# A minibinder against a Paenibacillus 2'-5' RNA ligase family protein

An arginine at the start of a helix, flanked by an aspartate and a small alanine, marked the binding site on this 2'-5' RNA ligase family protein from Paenibacillus. The binder was a helical miniprotein of 79 residues.

Target sequence: MAFAIELFFDRANSLKIVHTWSILREQGAGSYLIESGSQPHITLAVFNEVDVNKINSILNRISQEANSFSLYLSSLGTFLTDEGTVFLAPVVTEQLLSIHRMVHELTNEYDEEKWVHYLPGKWVPHCTMTTNHSKEEGIRALDIIKNQFRPIDVIVERIGLVEFRPIKKHSEFALYN

Starting binder: MTPADEALDALIDLFIAKAQDPEALKKKASDFVKELEAILKASESDPDNPLSPRNRRDLEIAYRYIKSVAEQAEEEAAQ

All structures and binding outcomes described here were computational estimates, and none was measured.

In the starting model, the binder's first and third helices lay against the target helix carrying R11, A12, L15 and H19. Each variant was built on the best design so far, called the parent, and compared with it.

## D9W and P22K

With D9W and P22K, predicted binding dropped sharply. In the parent, binder D9 formed a salt bridge with target R11, and the loop residue P22 rested against target S22 and I23. The variant could not be placed reliably. Losing the acid or loosening the loop could each have been responsible.

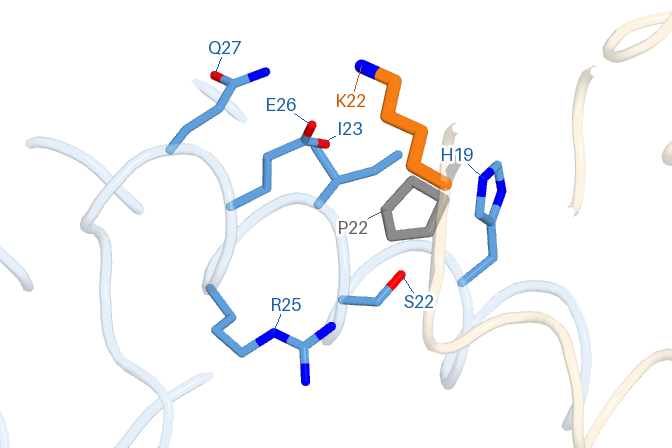
P22K overlaid on the parent's pose near target S22, I23 and E26, with the old side chain gray, the new one orange and target residues blue. Dashes in these pictures mark polar contacts in a single prediction; only those that persist from model to model count as bonds in the text.

## L25I and I61N

Against the parent, L25I with I61N likely lost heavily on binding. Isoleucine at loop position 25 kept leucine's contact with target H19. In the third helix, binder I61 had covered target A12, whereas asparagine only grazed A12, N13 and K16. A polar amide was probably a poor cover for alanine's methyl group.

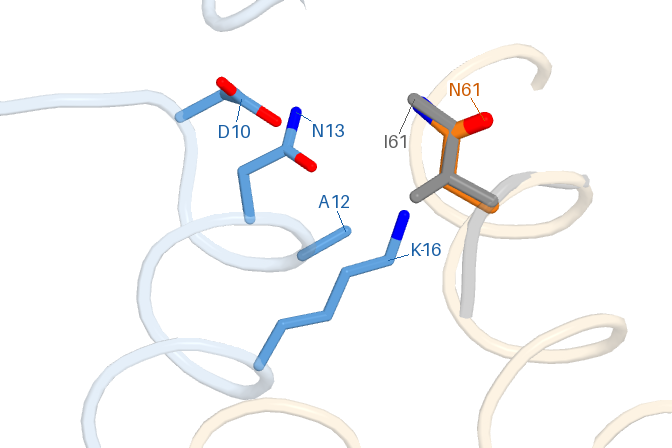
I61N beside target A12, N13 and K16.

## I12T and I66R

The I12T and I66R variant performed far worse than the parent in the prediction. Binder I12 had lain against target R11, and I66 against target L15. The binder now adopted a different pose, with T12 meeting target V18 and R66 finding no stable partner. Removing nonpolar surface from both helices may have unseated it.

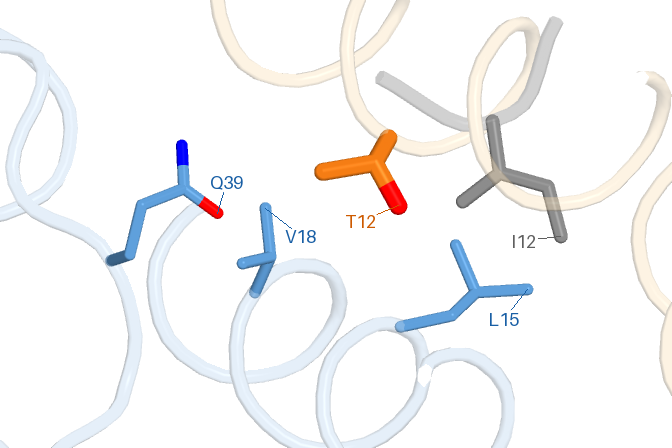
I12T near target L15 and V18, with the parent overlaid on the variant's pose.

## A19G and D58E

The A19G and D58E mutant was expected to bind much less avidly than the parent. Binder G19 kept a backbone hydrogen bond to target S22 but lost alanine's contact with target H19. Binder E58 gained hydrogen bonds to the backbone of target R11 and A12, yet, like D58, it held a negative charge near target D10. That persisting repulsion, together with glycine's tendency to weaken helices, may have outweighed the new bonds.

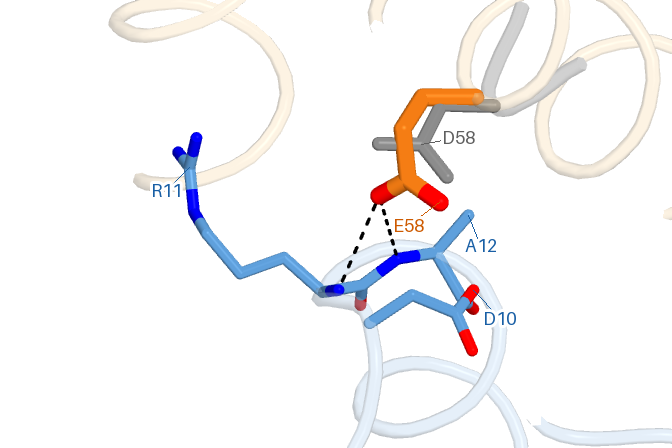
D58E beside target D10, R11 and A12.

## D9E and Q20R

Modeling suggested that, upon D9E and Q20R, the binder gained affinity. E9 preserved the salt bridge to target R11, though a backbone hydrogen bond was lost. At the end of the first helix, Q20 had touched target I34 and made a backbone hydrogen bond with target R25. R20 kept both, added contacts with target V18 and G37, and hydrogen-bonded to the backbone of target S38. Binder R54 also picked up target I155 and N177.

Arginine's long stem and hydrogen-bonding tip plausibly explained the gain, although neither replacement was tested alone. This variant became the parent.

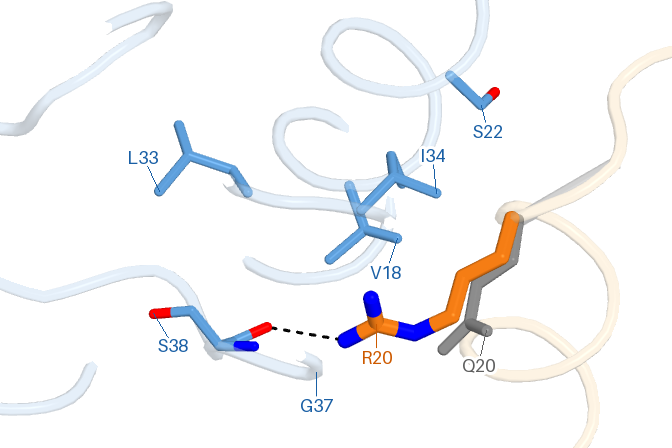
Q20R among target V18, I34, G37 and S38.

## E9L and P22L

For the E9L and P22L variant, predicted affinity fell. Binder L9 still touched target R11 but could not form a salt bridge. Binder L22 kept proline's contacts with target S22 and I23 and added E26. The extra contact apparently did not make up for losing the charge pair, the rigidity of proline, or both.

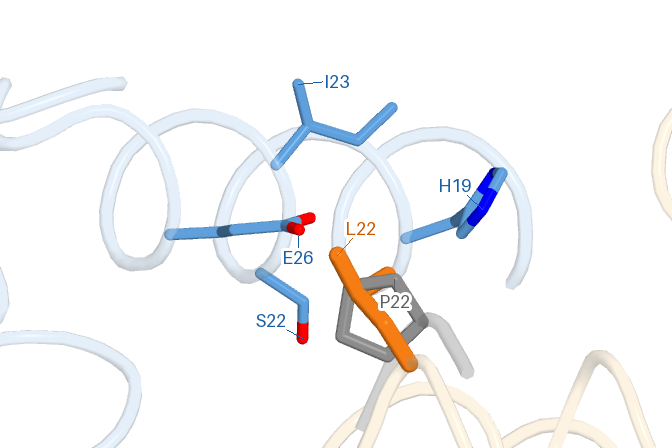
P22L beside target S22, I23 and E26.

## P22M and Y65K

When P22M and Y65K were tried, modeled binding dropped steeply. Binder Y65, in the third helix, had spanned target L15, K16 and H19 and hydrogen-bonded to the histidine. The variant had no dependable placement. Lysine probably could not stand in for the broad ring and would have brought positive charge near target K16, though methionine in the loop may also have contributed.

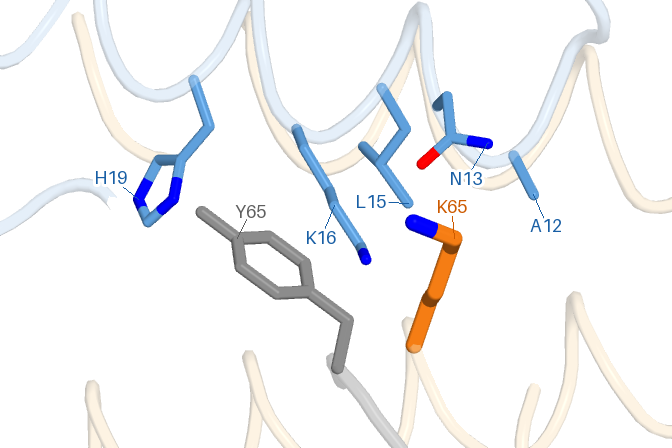
Y65K overlaid on the parent's pose near target L15, K16 and H19.

## L25Y and I61R

L25Y with I61R likely lost to the parent by a wide margin. Binder L25 had touched target H19 and I61 had covered target A12, but the new contacts could not be determined with confidence. Both replacements added bulk, and arginine would have put a charge on a small nonpolar patch near target K16.

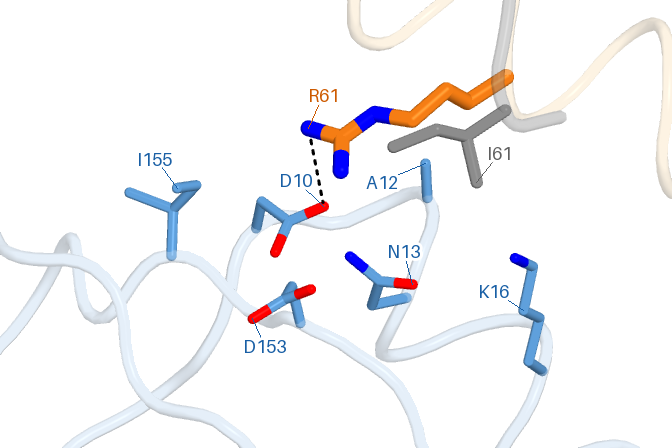
I61R near target A12, N13 and K16.

## E23A and D58P

The E23A and D58P variant was computed to perform far worse than the parent. It removed binder E23 from the vicinity of target E26 and binder D58 from that of target D10, yet no convincing complex emerged. Proline lacks a backbone NH and may have distorted the third helix, overwhelming any relief from repulsion.

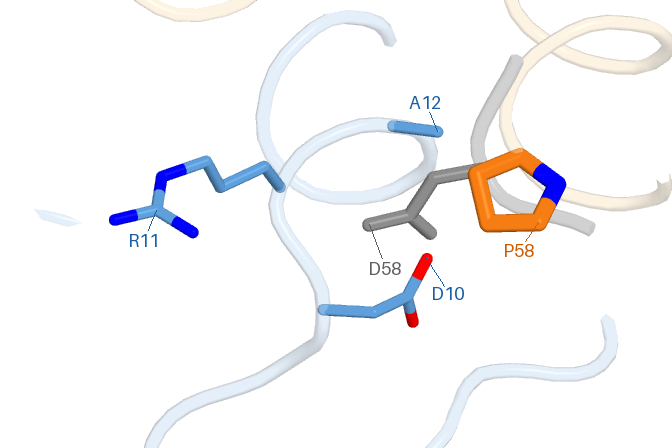
D58P beside target D10, R11 and A12.

## L25H and D58Q

The L25H and D58Q mutant was predicted to bind more avidly than the parent. Where D58 had faced the like charge of target D10, neutral Q58 hydrogen-bonded to that residue and to the backbone of target R11 and A12. H25 gave up leucine's contact with target H19 and found no lasting substitute. Binder I12 gained target A12 and L15, and F15 gained H19, while binder I16 lost R11 and A19 lost H19 and S22.

Glutamine was the more plausible source of the gain, since it offered glutamate's reach without its charge, but the replacements were not separated. Both were carried into the new parent.

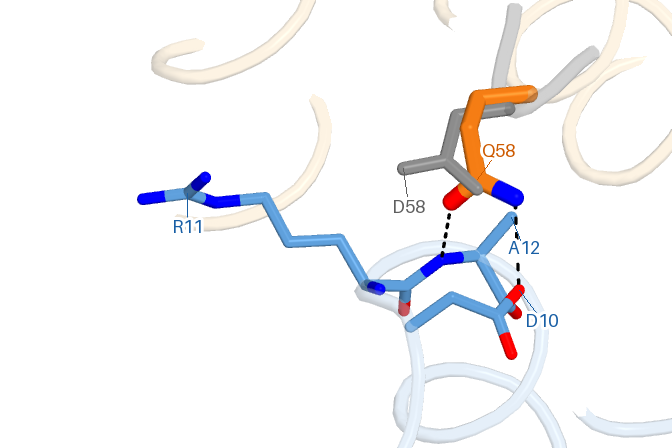
D58Q beside target D10, R11 and A12.

## E9N and R54G

Modeling suggested that, upon E9N and R54G, the binder lost much of its affinity. Binder N9 made a hydrogen bond to target R11 in place of the salt bridge. In the third helix, G54 abandoned arginine's salt bridge with target E157. Binder A19 also slipped off target V18. The loss of charge pairing on both helices was a likely cause.

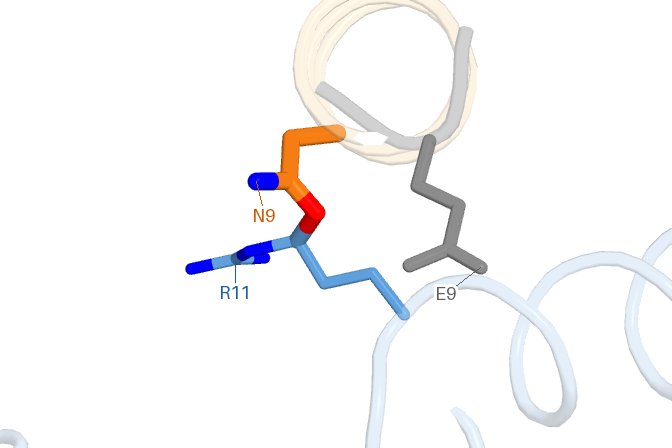
E9N beside target R11, with the parent overlaid on the variant's pose.

## I61H and Y65I

For the I61H and Y65I variant, computed affinity fell greatly. The parent's cover over target A12, L15, K16 and H19 was altered, and the variant's position was uncertain. Histidine was more polar than the isoleucine it replaced, while isoleucine at 65 lacked tyrosine's reach and hydroxyl. Either could have been costly.

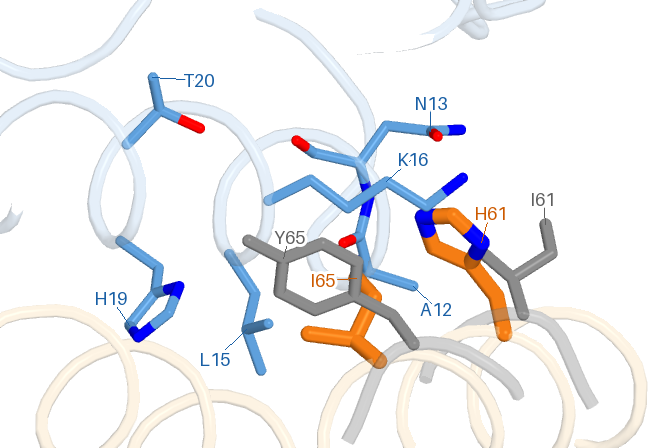
I61H and Y65I overlaid on the parent's pose near target A12, L15, K16 and H19.

## D13E and R20S

With D13E and R20S, binding dropped markedly in the model. In the first helix, binder D13 had formed a salt bridge with target R11, but E13 made no persistent contact here. Binder S20 merely brushed target R25. Serine was evidently too short to reproduce arginine's contacts with target V18, I34, G37 and S38.

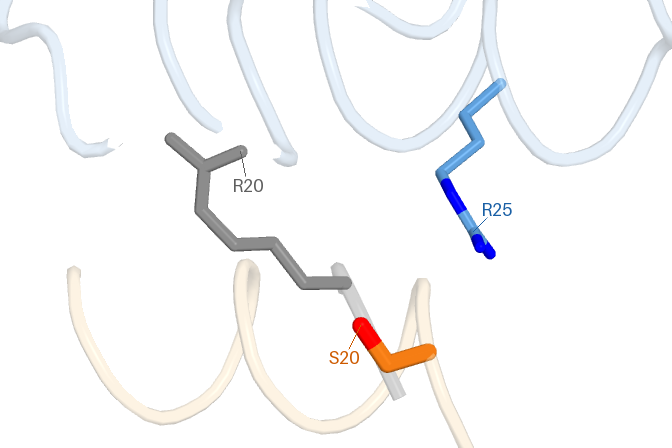
R20S near target R25, with the parent overlaid on the variant's pose.

## Q58H and I61D

Against the parent, Q58H with I61D likely lost a great deal of binding. No trustworthy arrangement was found. Histidine's rigid ring may have been unable to copy glutamine's hydrogen bonds around target D10, R11 and A12. Aspartate would have removed the nonpolar cover from A12 and brought an acid back near D10.

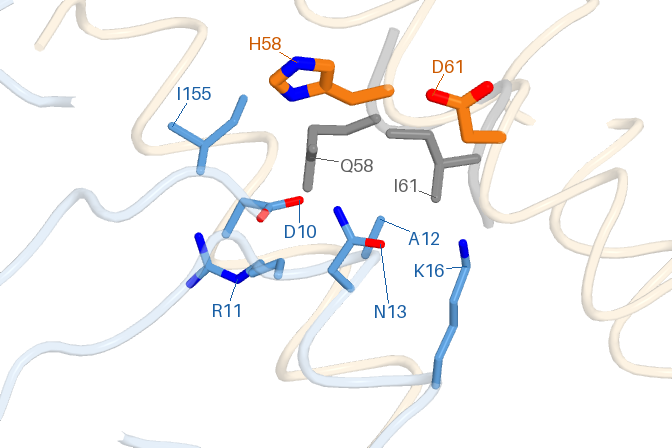
Q58H and I61D overlaid on the parent's pose near target D10, R11 and A12.

## R20Q and I61N

The R20Q and I61N variant performed far below the parent in modeling, and its placement was unresolved. Binder position 20 reverted to the glutamine that had earlier fallen short of target G37 and S38, while position 61 again offered an amide to target A12. Both changes probably mattered, in unknown proportions.

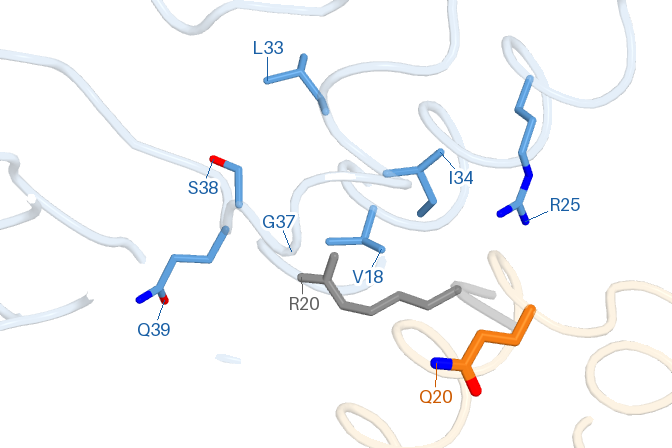
R20Q overlaid on the parent's pose near target V18, I34, G37 and S38.

## D13E and V69I

The D13E and V69I mutant was expected to bind about as well as the parent, which was retained. This time binder E13 kept the salt bridge to target R11, and I69 in the third helix touched target H19 as valine had. Binder E9 lost R11 and I12 lost target L15, without an evident net cost. This tolerance of D13E pointed to R20S as the main liability in the earlier pairing.

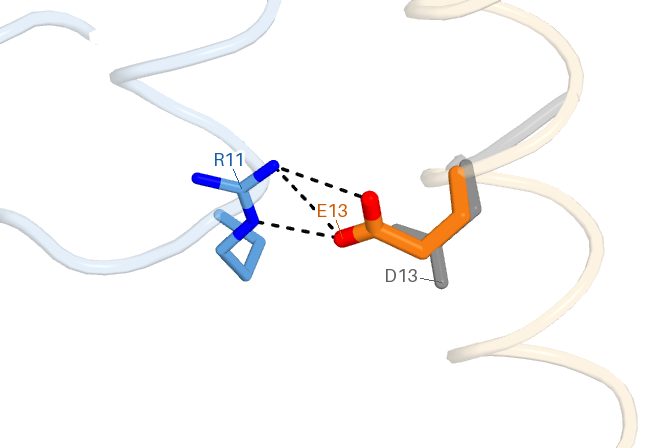
D13E beside target R11.

## The final design

The best design carried D9E, Q20R, L25H and D58Q. It was predicted to bind far better than the starting binder, with a confidently modeled interface.

Final binder: MTPADEALEALIDLFIAKARDPEAHKKKASDFVKELEAILKASESDPDNPLSPRNRRQLEIAYRYIKSVAEQAEEEAAQ

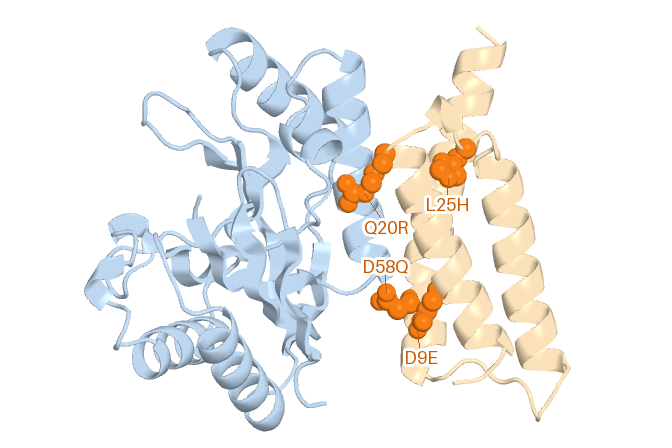
The final complex, with the target pale blue, the binder pale orange and the side chains that differ from the start shown as orange spheres.

## What the target wanted from a binder

The predictions favored a nonpolar center with matched polar groups around it. Binder I12, F15, I16, I61, I66 and V69 covered target A12, L15, V18 and H19, while Y65 supplied both a broad ring and a hydrogen bond to H19. At the edges, they favored acids at binder positions 9 and 13 for target R11, arginine at 54 for target E157, a long arginine at 20 reaching target I34 through S38, and neutral glutamine at 58 beside target D10.

They disfavored polar or charged residues at binder position 61, loss of Y65, shorter side chains at 20, an acid facing target D10, and glycine or proline introduced into the helices. Every variant that replaced binder P22 also fared worse. Because all replacements came in pairs, these preferences remained inferences, best supported where a pattern recurred, as at position 61.